# A Two-Helix Binder on an Acidic Helix: Optimizing the Interface in Rounds

The target is a DUF6985 domain-containing protein from Bacteria.

Target sequence: MFGLFETEDFKHPTLGVFRWVRGCWRGEMALPNGSVVPLIIGGTRKGPDHAALRHAENFGPDLKSVEAQLMHELFEHYEPYAEAARQGEIEASGFPQVHNGSEALGMAEVEAVVVVELDRALATEVCYRVPWDEEHTLGARFRGRNWVELCGSTLVP

Starting binder sequence: SEERERQVAAIYRRASTYADILLGKRDREVRRNGFPEGLSAEESERLFEEVFRPAFERDMRELNA

The predicted pose of the binder on its target:
């Protein structure tokens, strides 16, 4: 582990402490519900990308601005699972009952927040676990206040 | 139009996700029943299309109604 002790922690006045691990700066983010999740930011060994830090600082307002689209996309993702359960193709016992996007988001658990370059521009990804898909973590992606996509995989675990 | 393109893409994604769920289920069943390689590529493609096509066409009919 020769290289690990050579890279100093990065301290940010509001986002806290980040460590350089496996090619990314890794810290923590406090969510409004009181939970704390990993915050993963791109950069180099010299420090986090300054633009990525600014996006992380604006995470709350930015997420809120895309919340309606996020709700829609999560419910859209739920629907084929619900249909499979109704058709007897997957186990219906204990299958989550979700009636709209607000409920879908309410059942989703944030696993991490990632701010990295995607397609030559910075993107924020919120990694969600959902109760109707035990095999995948979903990547909800936006750039500032502009929705990008809900992806069936994440940029960084 | 951009709106129609988005609607068609959403229909495609929903049908594709449904087909993937059923394909994954069948592949796991095959493996569990003593065939560790699961479905062949040809079987997988055939099953995917058999599930995908009716789901996609149903939703496209509703969009075009």
């Amino acid at each position: 582990m020769f290289g690990l002790f050579e890279t100093e922690d990065f301290k940010h006045p509001t986002l806290g402490v980040f460590r350089w691990v496996r090619g990314c700066w890794r810290g923590e983010m406090a969510l409004p519900n009181g939970s704390v999740v990993p915050l993963i930011i791109g950069g180099t060994r010299k420090g986090p990308d300054h633009a990525a830090l600014r996006h992380a600082e604006n995470f709350g307002p930015d997420l809120k601005s895309v919340e309606a689209q996020l709700m829609h996309e999560l419910f859209e993702h739920y629907e084929p699972y619900a249909e499979a359960a109704r058709q007897g193709e997957i186990e219906a016992s204990g299958f989550p009952q979700v009636h709209n996007g607000s409920e879908a988001l309410g059942m989703a658990e944030v696993e991490a927040v990632v701010v990295v370059e995607l397609d030559r521009a910075l993107a924020t990804e919120v990694c969600y676990r959902v109760p109707w898909d035990e095999e995948h973590t979903l990547g909800a992606r936006f750039r500032g206040r502009n929705w990008v996509e809900l992806c069936g995989s994440t940029l960084v675990p | 139009s951009e709106e129609r393109e988005r609607q068609v893409a959403a229909i495609y994604r929903r049908a594709s996700t449904y087909a993937d769920i059923l394909l994954g289920k069948r592949d796991r069943e095959v493996r569990r029943n003593g065939f560790p390689e699961g479905l062949s590529a040809e079987e997988s493609e055939r099953l995917f299309e058999e599930v995908f096509r009716p789901a996609f066409e149903r939703d496209m009919r509703e969009l075009n109604a």

Every structure and every change in binding described here was computed by a model that judges predicted interfaces; none of it was measured in a laboratory.

## Helix 1: the arginines and the central tyrosine

The first round made the edit R13S, on the binder's first helix. The predicted effect was negative, a plain loss, so the starting design remained the running best. In that design, binder R13 formed a salt bridge with target E76. Serine is short and uncharged, so it cannot replace that ionic contact, and the model no longer gave a dependable placement for the edited binder. The likely reason is the lost positive charge opposite a glutamate.

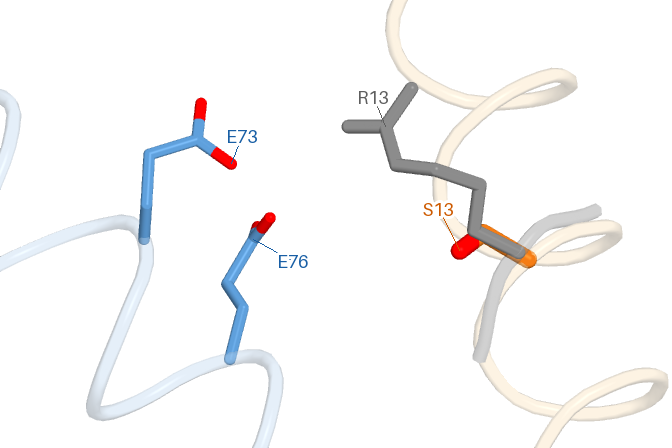
Close-up of R13S, with the old side chain in gray, the new one in orange and target residues E73 and E76 in blue. Throughout, dashed lines are the polar contacts of just the one model drawn; only those that persist from model to model count as bonds in the text.

The second round made the edit R28Y, further along the same helix. The calculation disfavored it strongly, and the starting design was kept. Binder R28 had paired with target E135, a loop residue, through a salt bridge. Tyrosine brings an aromatic ring but no positive charge. Without a reliable predicted pose, there were no new contacts to read, so whether the ring found any partner is unknown. The loss of charge complementarity with E135 is a reasonable inference for the drop.

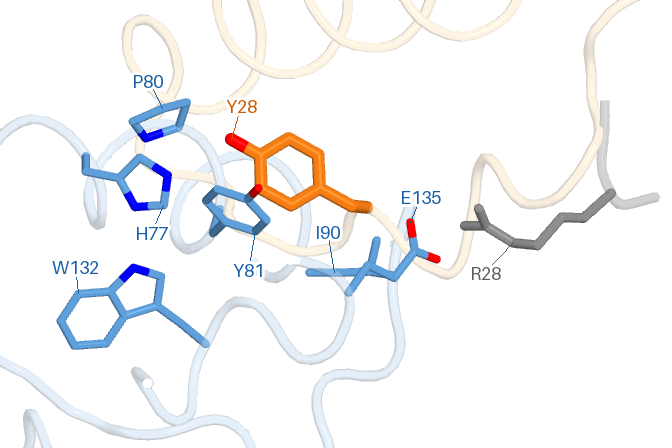
Close-up of R28Y, laid onto the earlier design's pose, with target residues H77, P80, Y81, I90, W132 and E135.

The third round combined three edits on helix 1: A10Q, Y18F and L22T. Together they were predicted to be severely damaging, and the running best was unchanged. Before the edits, binder Y18 lay against target P80, E83 and A84, while L22 rested on target E89. A10 made only marginal contact with E76. Phenylalanine keeps the ring of tyrosine but drops its hydroxyl, threonine is smaller and more polar than leucine, and glutamine is bulkier than alanine. The predicted interface lost its definition, and the combination does not reveal which edit was responsible.

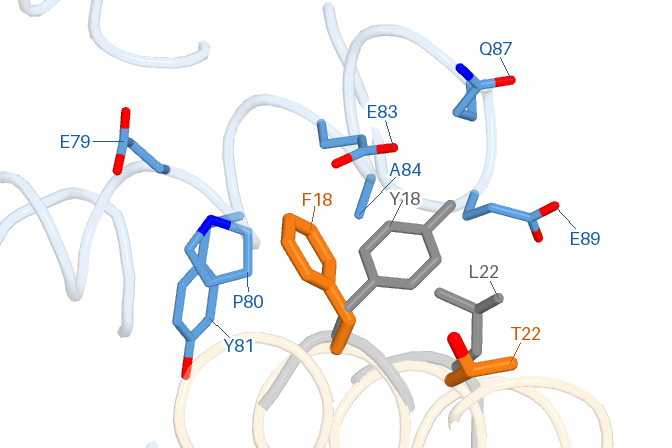
Close-up of Y18F and L22T, laid onto the earlier design's pose, with target residues E79, P80, Y81, E83, A84, Q87 and E89.

## Helix 2 beside E83, and the charged ends of helix 1

The fourth round moved to the binder's second helix with the edit D59Y. Predicted affinity increased by a large margin, and this design became the running best. D59 had made no lasting contact with the target. Y59 formed a hydrogen bond to target E83 and also packed against it. Elsewhere, binder R14 gained a salt bridge with E83, although it also came near the like-charged target R86. A plausible reading is that a neutral side chain able to both pack and hydrogen-bond suits the space beside a glutamate better than another acid does.

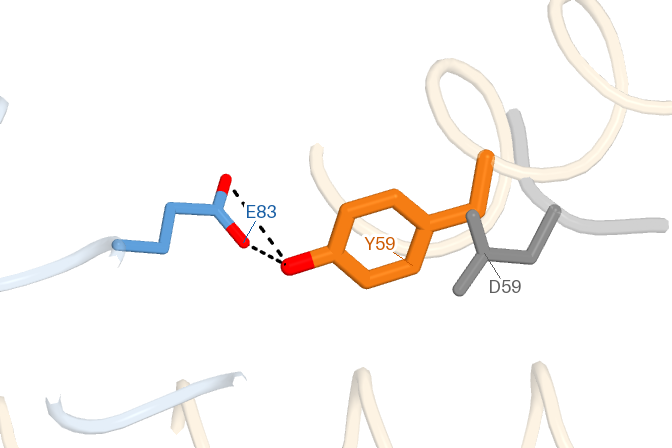
Close-up of D59Y, with target residue E83.

The fifth round carried D59Y forward and added T17V on helix 1 with R46A and R58K on helix 2. The set was predicted to be tolerated, with no real change in affinity, so the running best stayed in place. Binder T17 had touched target P80; V17 touched both P80 and Y81. R46 had no steady contact with the target, and neither did A46. At position 58, lysine preserved the salt bridge that arginine had made with target E83. The extra contact from valine did not translate into a better overall prediction here, and the combined result cannot show whether small effects cancelled.

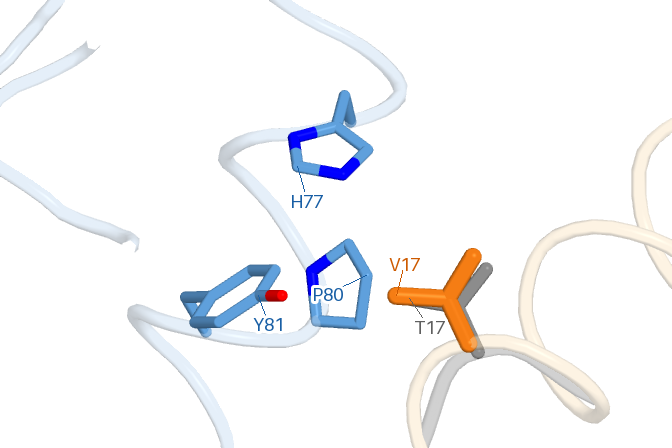
Close-up of T17V, with target residues H77, P80 and Y81.

The sixth round paired R13S with R28D, both on helix 1. Predicted affinity decreased plainly, and the D59Y design remained the running best. Binder R13 had again been bridged to target E76, and S13 had no steady contact. Binder R28 had packed against target E135 as well as forming a salt bridge with it; D28 instead placed a negative charge close to that glutamate. Losing one attraction and turning another into a repulsion probably both hurt, but the pair does not divide the loss between them.

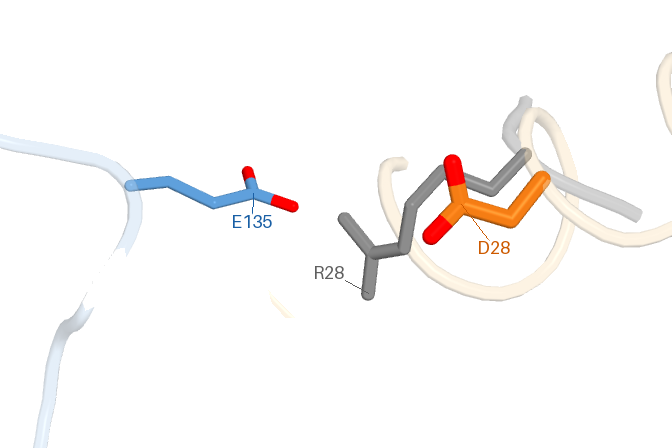
Close-up of R28D, with target residue E135.

The seventh round tested R58K alone on helix 2. It was predicted to be neutral, leaving the running best as it was. Arginine and lysine both made a salt bridge with target E83. Since both side chains are long and positively charged, the inference is that this position needs the charge more than it needs arginine's particular shape.

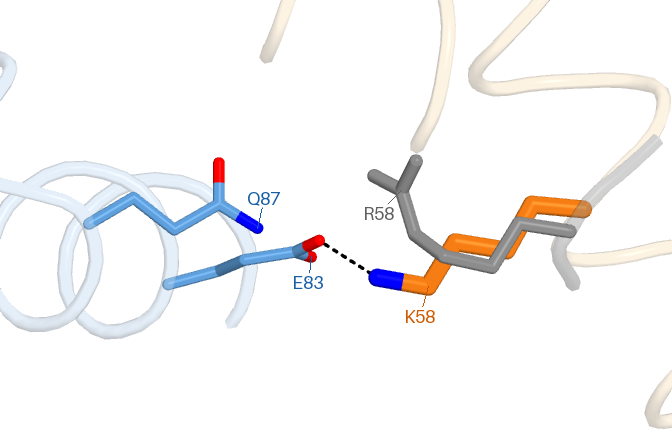
Close-up of R58K, with target residues E83 and Q87.

## The middle of helix 1, against P80, E83 and A84

The eighth round joined Y18N to R28I on helix 1. The predicted effect was strongly negative, and the running best did not change. Binder Y18 had packed on target P80, E83 and A84, and R28 had both packed on and bridged to target E135. Asparagine is much smaller than tyrosine and has no ring; isoleucine is greasy but cannot pair with an acid. The model gave no dependable arrangement for the edited complex. Lost packing and lost charge are both likely contributors, in unknown proportions.

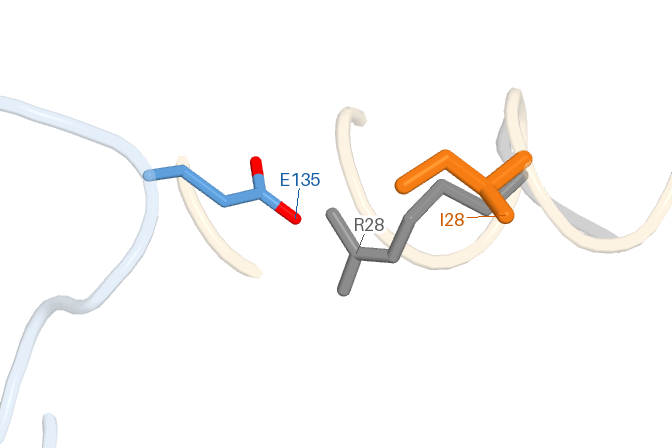
Close-up of R28I, laid onto the earlier design's pose, with target residue E135.

The ninth round brought together Y18H and L22M, one helical turn apart. The calculation disfavored the pair by a wide margin, and the running best was retained. Tyrosine's contacts with target P80, E83 and A84, and leucine's with target E89, could no longer be assigned with confidence. Histidine is aromatic but smaller and more polar than tyrosine, while methionine is still hydrophobic but more flexible than leucine. A poorer fit at position 18 is a possible cause, though the round does not separate it from the change at 22.

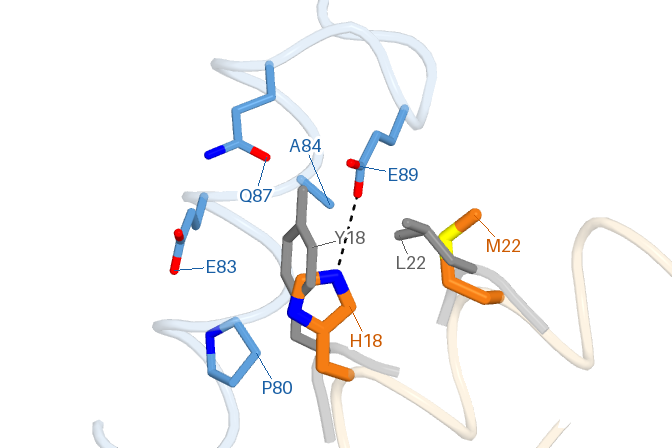
Close-up of Y18H and L22M, with target residues P80, E83, A84, Q87 and E89.

The tenth round combined Y18R with I21F, also on helix 1. Together they were predicted to be highly damaging, so the running best carried on. Binder I21 had packed on target P80 and Y81, next to the surface covered by Y18. Arginine offers a positive charge in a region that includes target E83, yet it lacks tyrosine's ring, and phenylalanine is larger than isoleucine. The predicted binding mode became uncertain. Charge near E83 evidently did not rescue this combination, but the fault could lie with either edit or both.

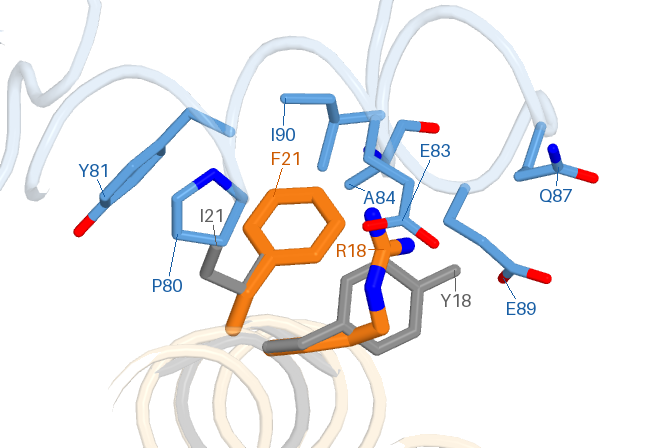
Close-up of Y18R and I21F, laid onto the earlier design's pose, with target residues P80, Y81, E83, A84, Q87, E89 and I90.

## Both helices, and positions away from the target

The eleventh round made R58K and Y59D, neighbors on helix 2. Predicted affinity fell sharply, and the running best kept Y59. With aspartate back at position 59, the hydrogen bond and packing against target E83 vanished. K58 also lost its steady contact with E83, and binder R14 on helix 1 lost its salt bridge with the same residue. Because R58K alone had been neutral, the return of an acid beside E83 is the likelier source of the loss, although an interaction between the two edits remains possible.

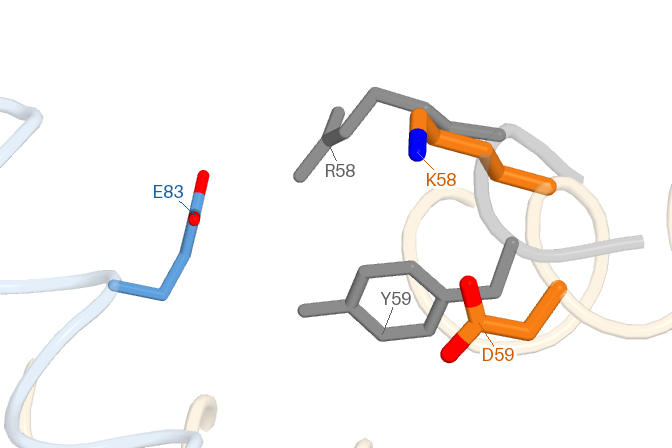
Close-up of Y59D and R58K, with target residue E83.

The twelfth round edited helix 1 with Y12R and T17V. The pair was predicted to be advantageous, a plain gain, and both edits joined the running best. Position 12 made no steady contact with the target before or after. Position 17 went from touching target P80 to packing on P80 and Y81, as it had in the earlier set containing T17V. Valine's more hydrophobic side chain may suit that surface, but the earlier set brought no gain, and the contacts do not explain what Y12R contributed. The credit therefore belongs to the pair.

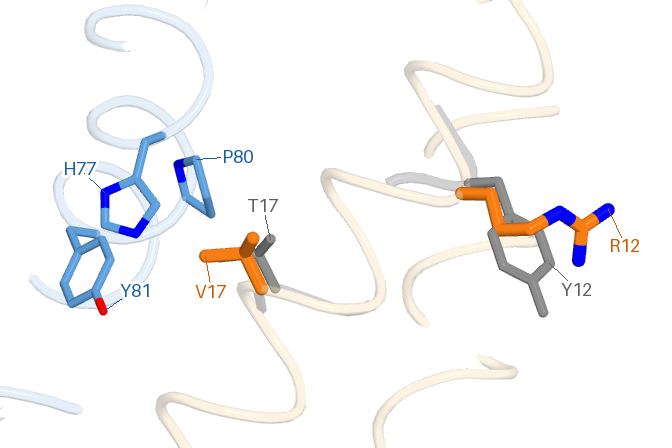
Close-up of T17V and Y12R, with target residues H77, P80 and Y81.

The thirteenth round changed three helix 2 residues: R46A, V51L and P54K. The calculation favored the combination, again by a plain margin, and it was carried forward. None of these positions had steady contact with the target, either before or after. The one recorded gain was on helix 1, where binder I21 now also packed on target A84. These contacts do not explain how edits at a distance produced the improvement, and no single edit can claim it.

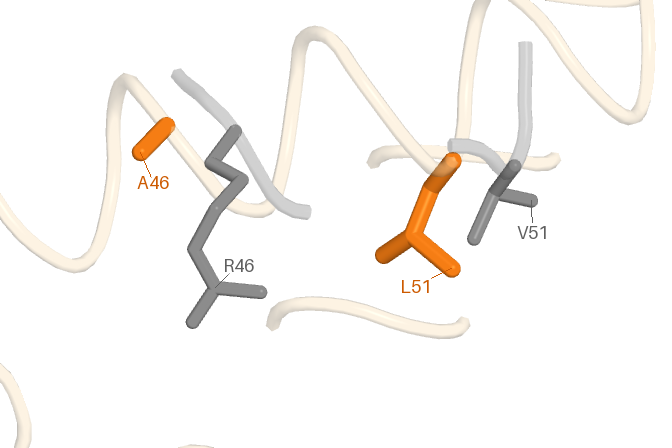
Close-up of R46A and V51L, with no target residue close enough to be drawn.

## Y18 and Y59 in the updated design

The fourteenth round made Y18P alone on helix 1. It was predicted to be severely damaging, and the running best was unchanged. Tyrosine's packing on target P80, E83 and A84 was replaced by no dependable predicted arrangement. Proline removes the large aromatic side chain and also tends to disrupt a helix when placed within it, so either effect could account for the loss.

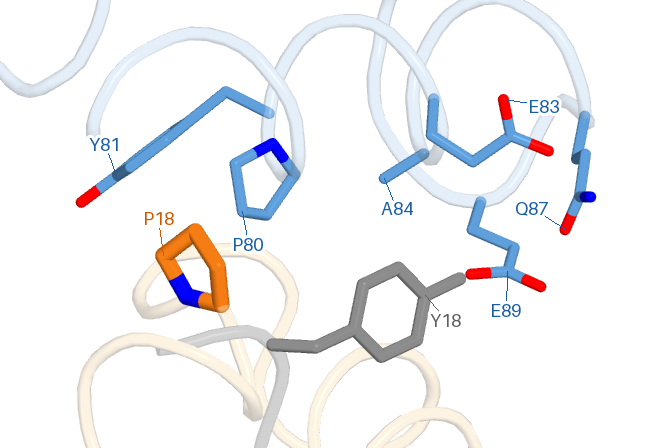
Close-up of Y18P, with target residues P80, Y81, E83, A84, Q87 and E89.

The fifteenth round combined Y18F and D20T on helix 1 with R58K on helix 2. The predicted effect was negative and large, leaving the running best in place. Before the edits, Y18 had its usual packing, D20 only grazed target H136, and R58 was bridged to target E83. The edited complex had no trustworthy pose. R58K had been neutral alone, which makes it a less likely cause, but Y18F and D20T were not separated. The missing hydroxyl of phenylalanine may matter; the contacts do not establish that.

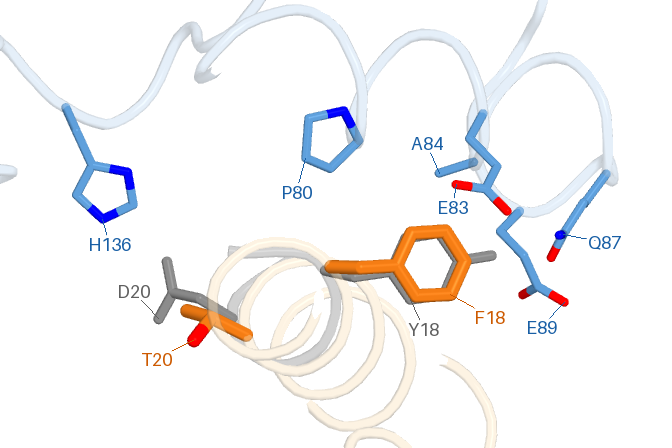
Close-up of Y18F and D20T, with target residues P80, E83, A84, Q87, E89 and H136.

The sixteenth round tested Y18Q by itself. Predicted affinity dropped steeply, and the running best stood. Glutamine is polar and has no aromatic ring, and the defined packing on target P80, E83 and A84 was lost. With no other edit present, the loss can be assigned to this substitution, probably because glutamine covers that mixed surface less well.

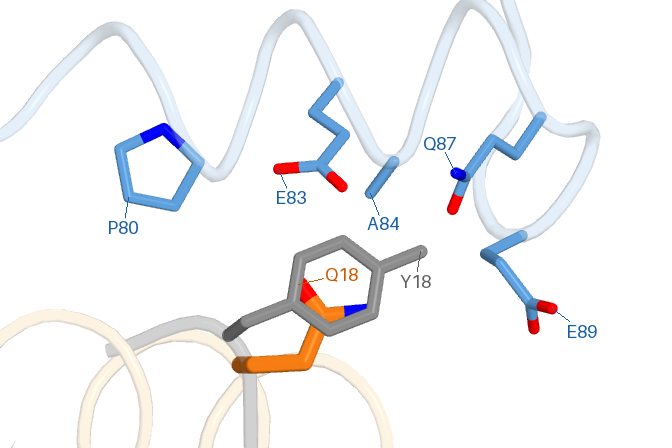
Close-up of Y18Q, with target residues P80, E83, A84, Q87 and E89.

The seventeenth round made Y59D alone on helix 2. The calculation disfavored it heavily, and the running best again kept tyrosine. Y59 had hydrogen-bonded to and packed on target E83; with aspartate, the model found no reliable interface. This isolates the substitution as damaging in the updated design, and an acid's poor match to a nearby glutamate is the simplest inference.

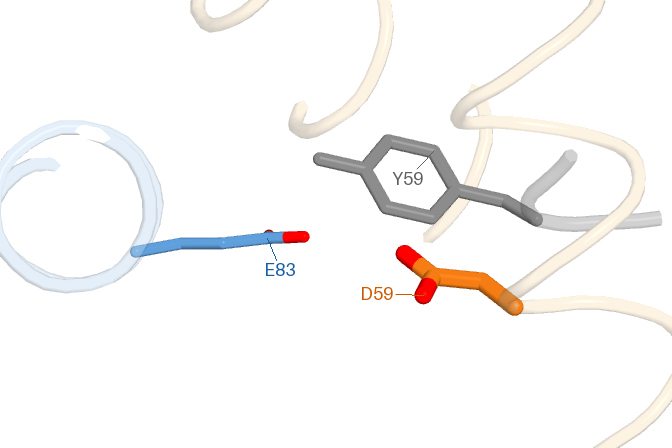
Close-up of Y59D, with target residue E83.

The best design overall was therefore the one reached in the thirteenth round, carrying Y12R, T17V, R46A, V51L, P54K and D59Y. Its predicted affinity was far better than that of the starting design.

Final binder sequence: SEERERQVAAIRRRASVYADILLGKRDREVRRNGFPEGLSAEESEALFEELFRKAFERYMRELNA

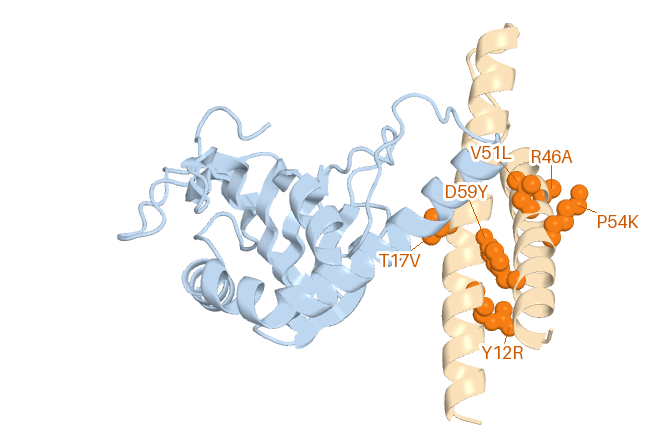
The whole final complex, with the target in pale blue, the binder in pale orange and the side chains that differ from the start shown as orange spheres.

## What this target wants from a binder

The predictions favor a binder that answers the target's acidic residues with positive charge. R13 faces E76, and R28 faces E135. Serine at 13 was unfavorable alone, as was tyrosine at 28; aspartate and isoleucine at 28 also appeared in losing combinations. At position 58, arginine and lysine performed alike opposite E83. R14 and K25 make salt bridges in the final model too, but neither was edited, so their importance is untested.

Between those charges, the predictions favor keeping tyrosine at 18 against P80, E83 and A84. Proline and glutamine failed there alone. Asparagine, histidine, arginine and phenylalanine failed only alongside other edits, so the case against each is less certain. Nearby, I21 and L22 supply hydrophobic contact, but their replacements were never tested apart from changes at Y18. Valine at 17 is compatible with P80 and Y81, though its own benefit is unproven.

On helix 2, the clearest preference is for tyrosine at 59, which can pack on E83 and hydrogen-bond to it. Aspartate there is best avoided. Finally, the gains that included positions 12, 46, 51 and 54 show that residues without steady target contact can still matter to the prediction, but those edits are best treated as groups until each is tested alone.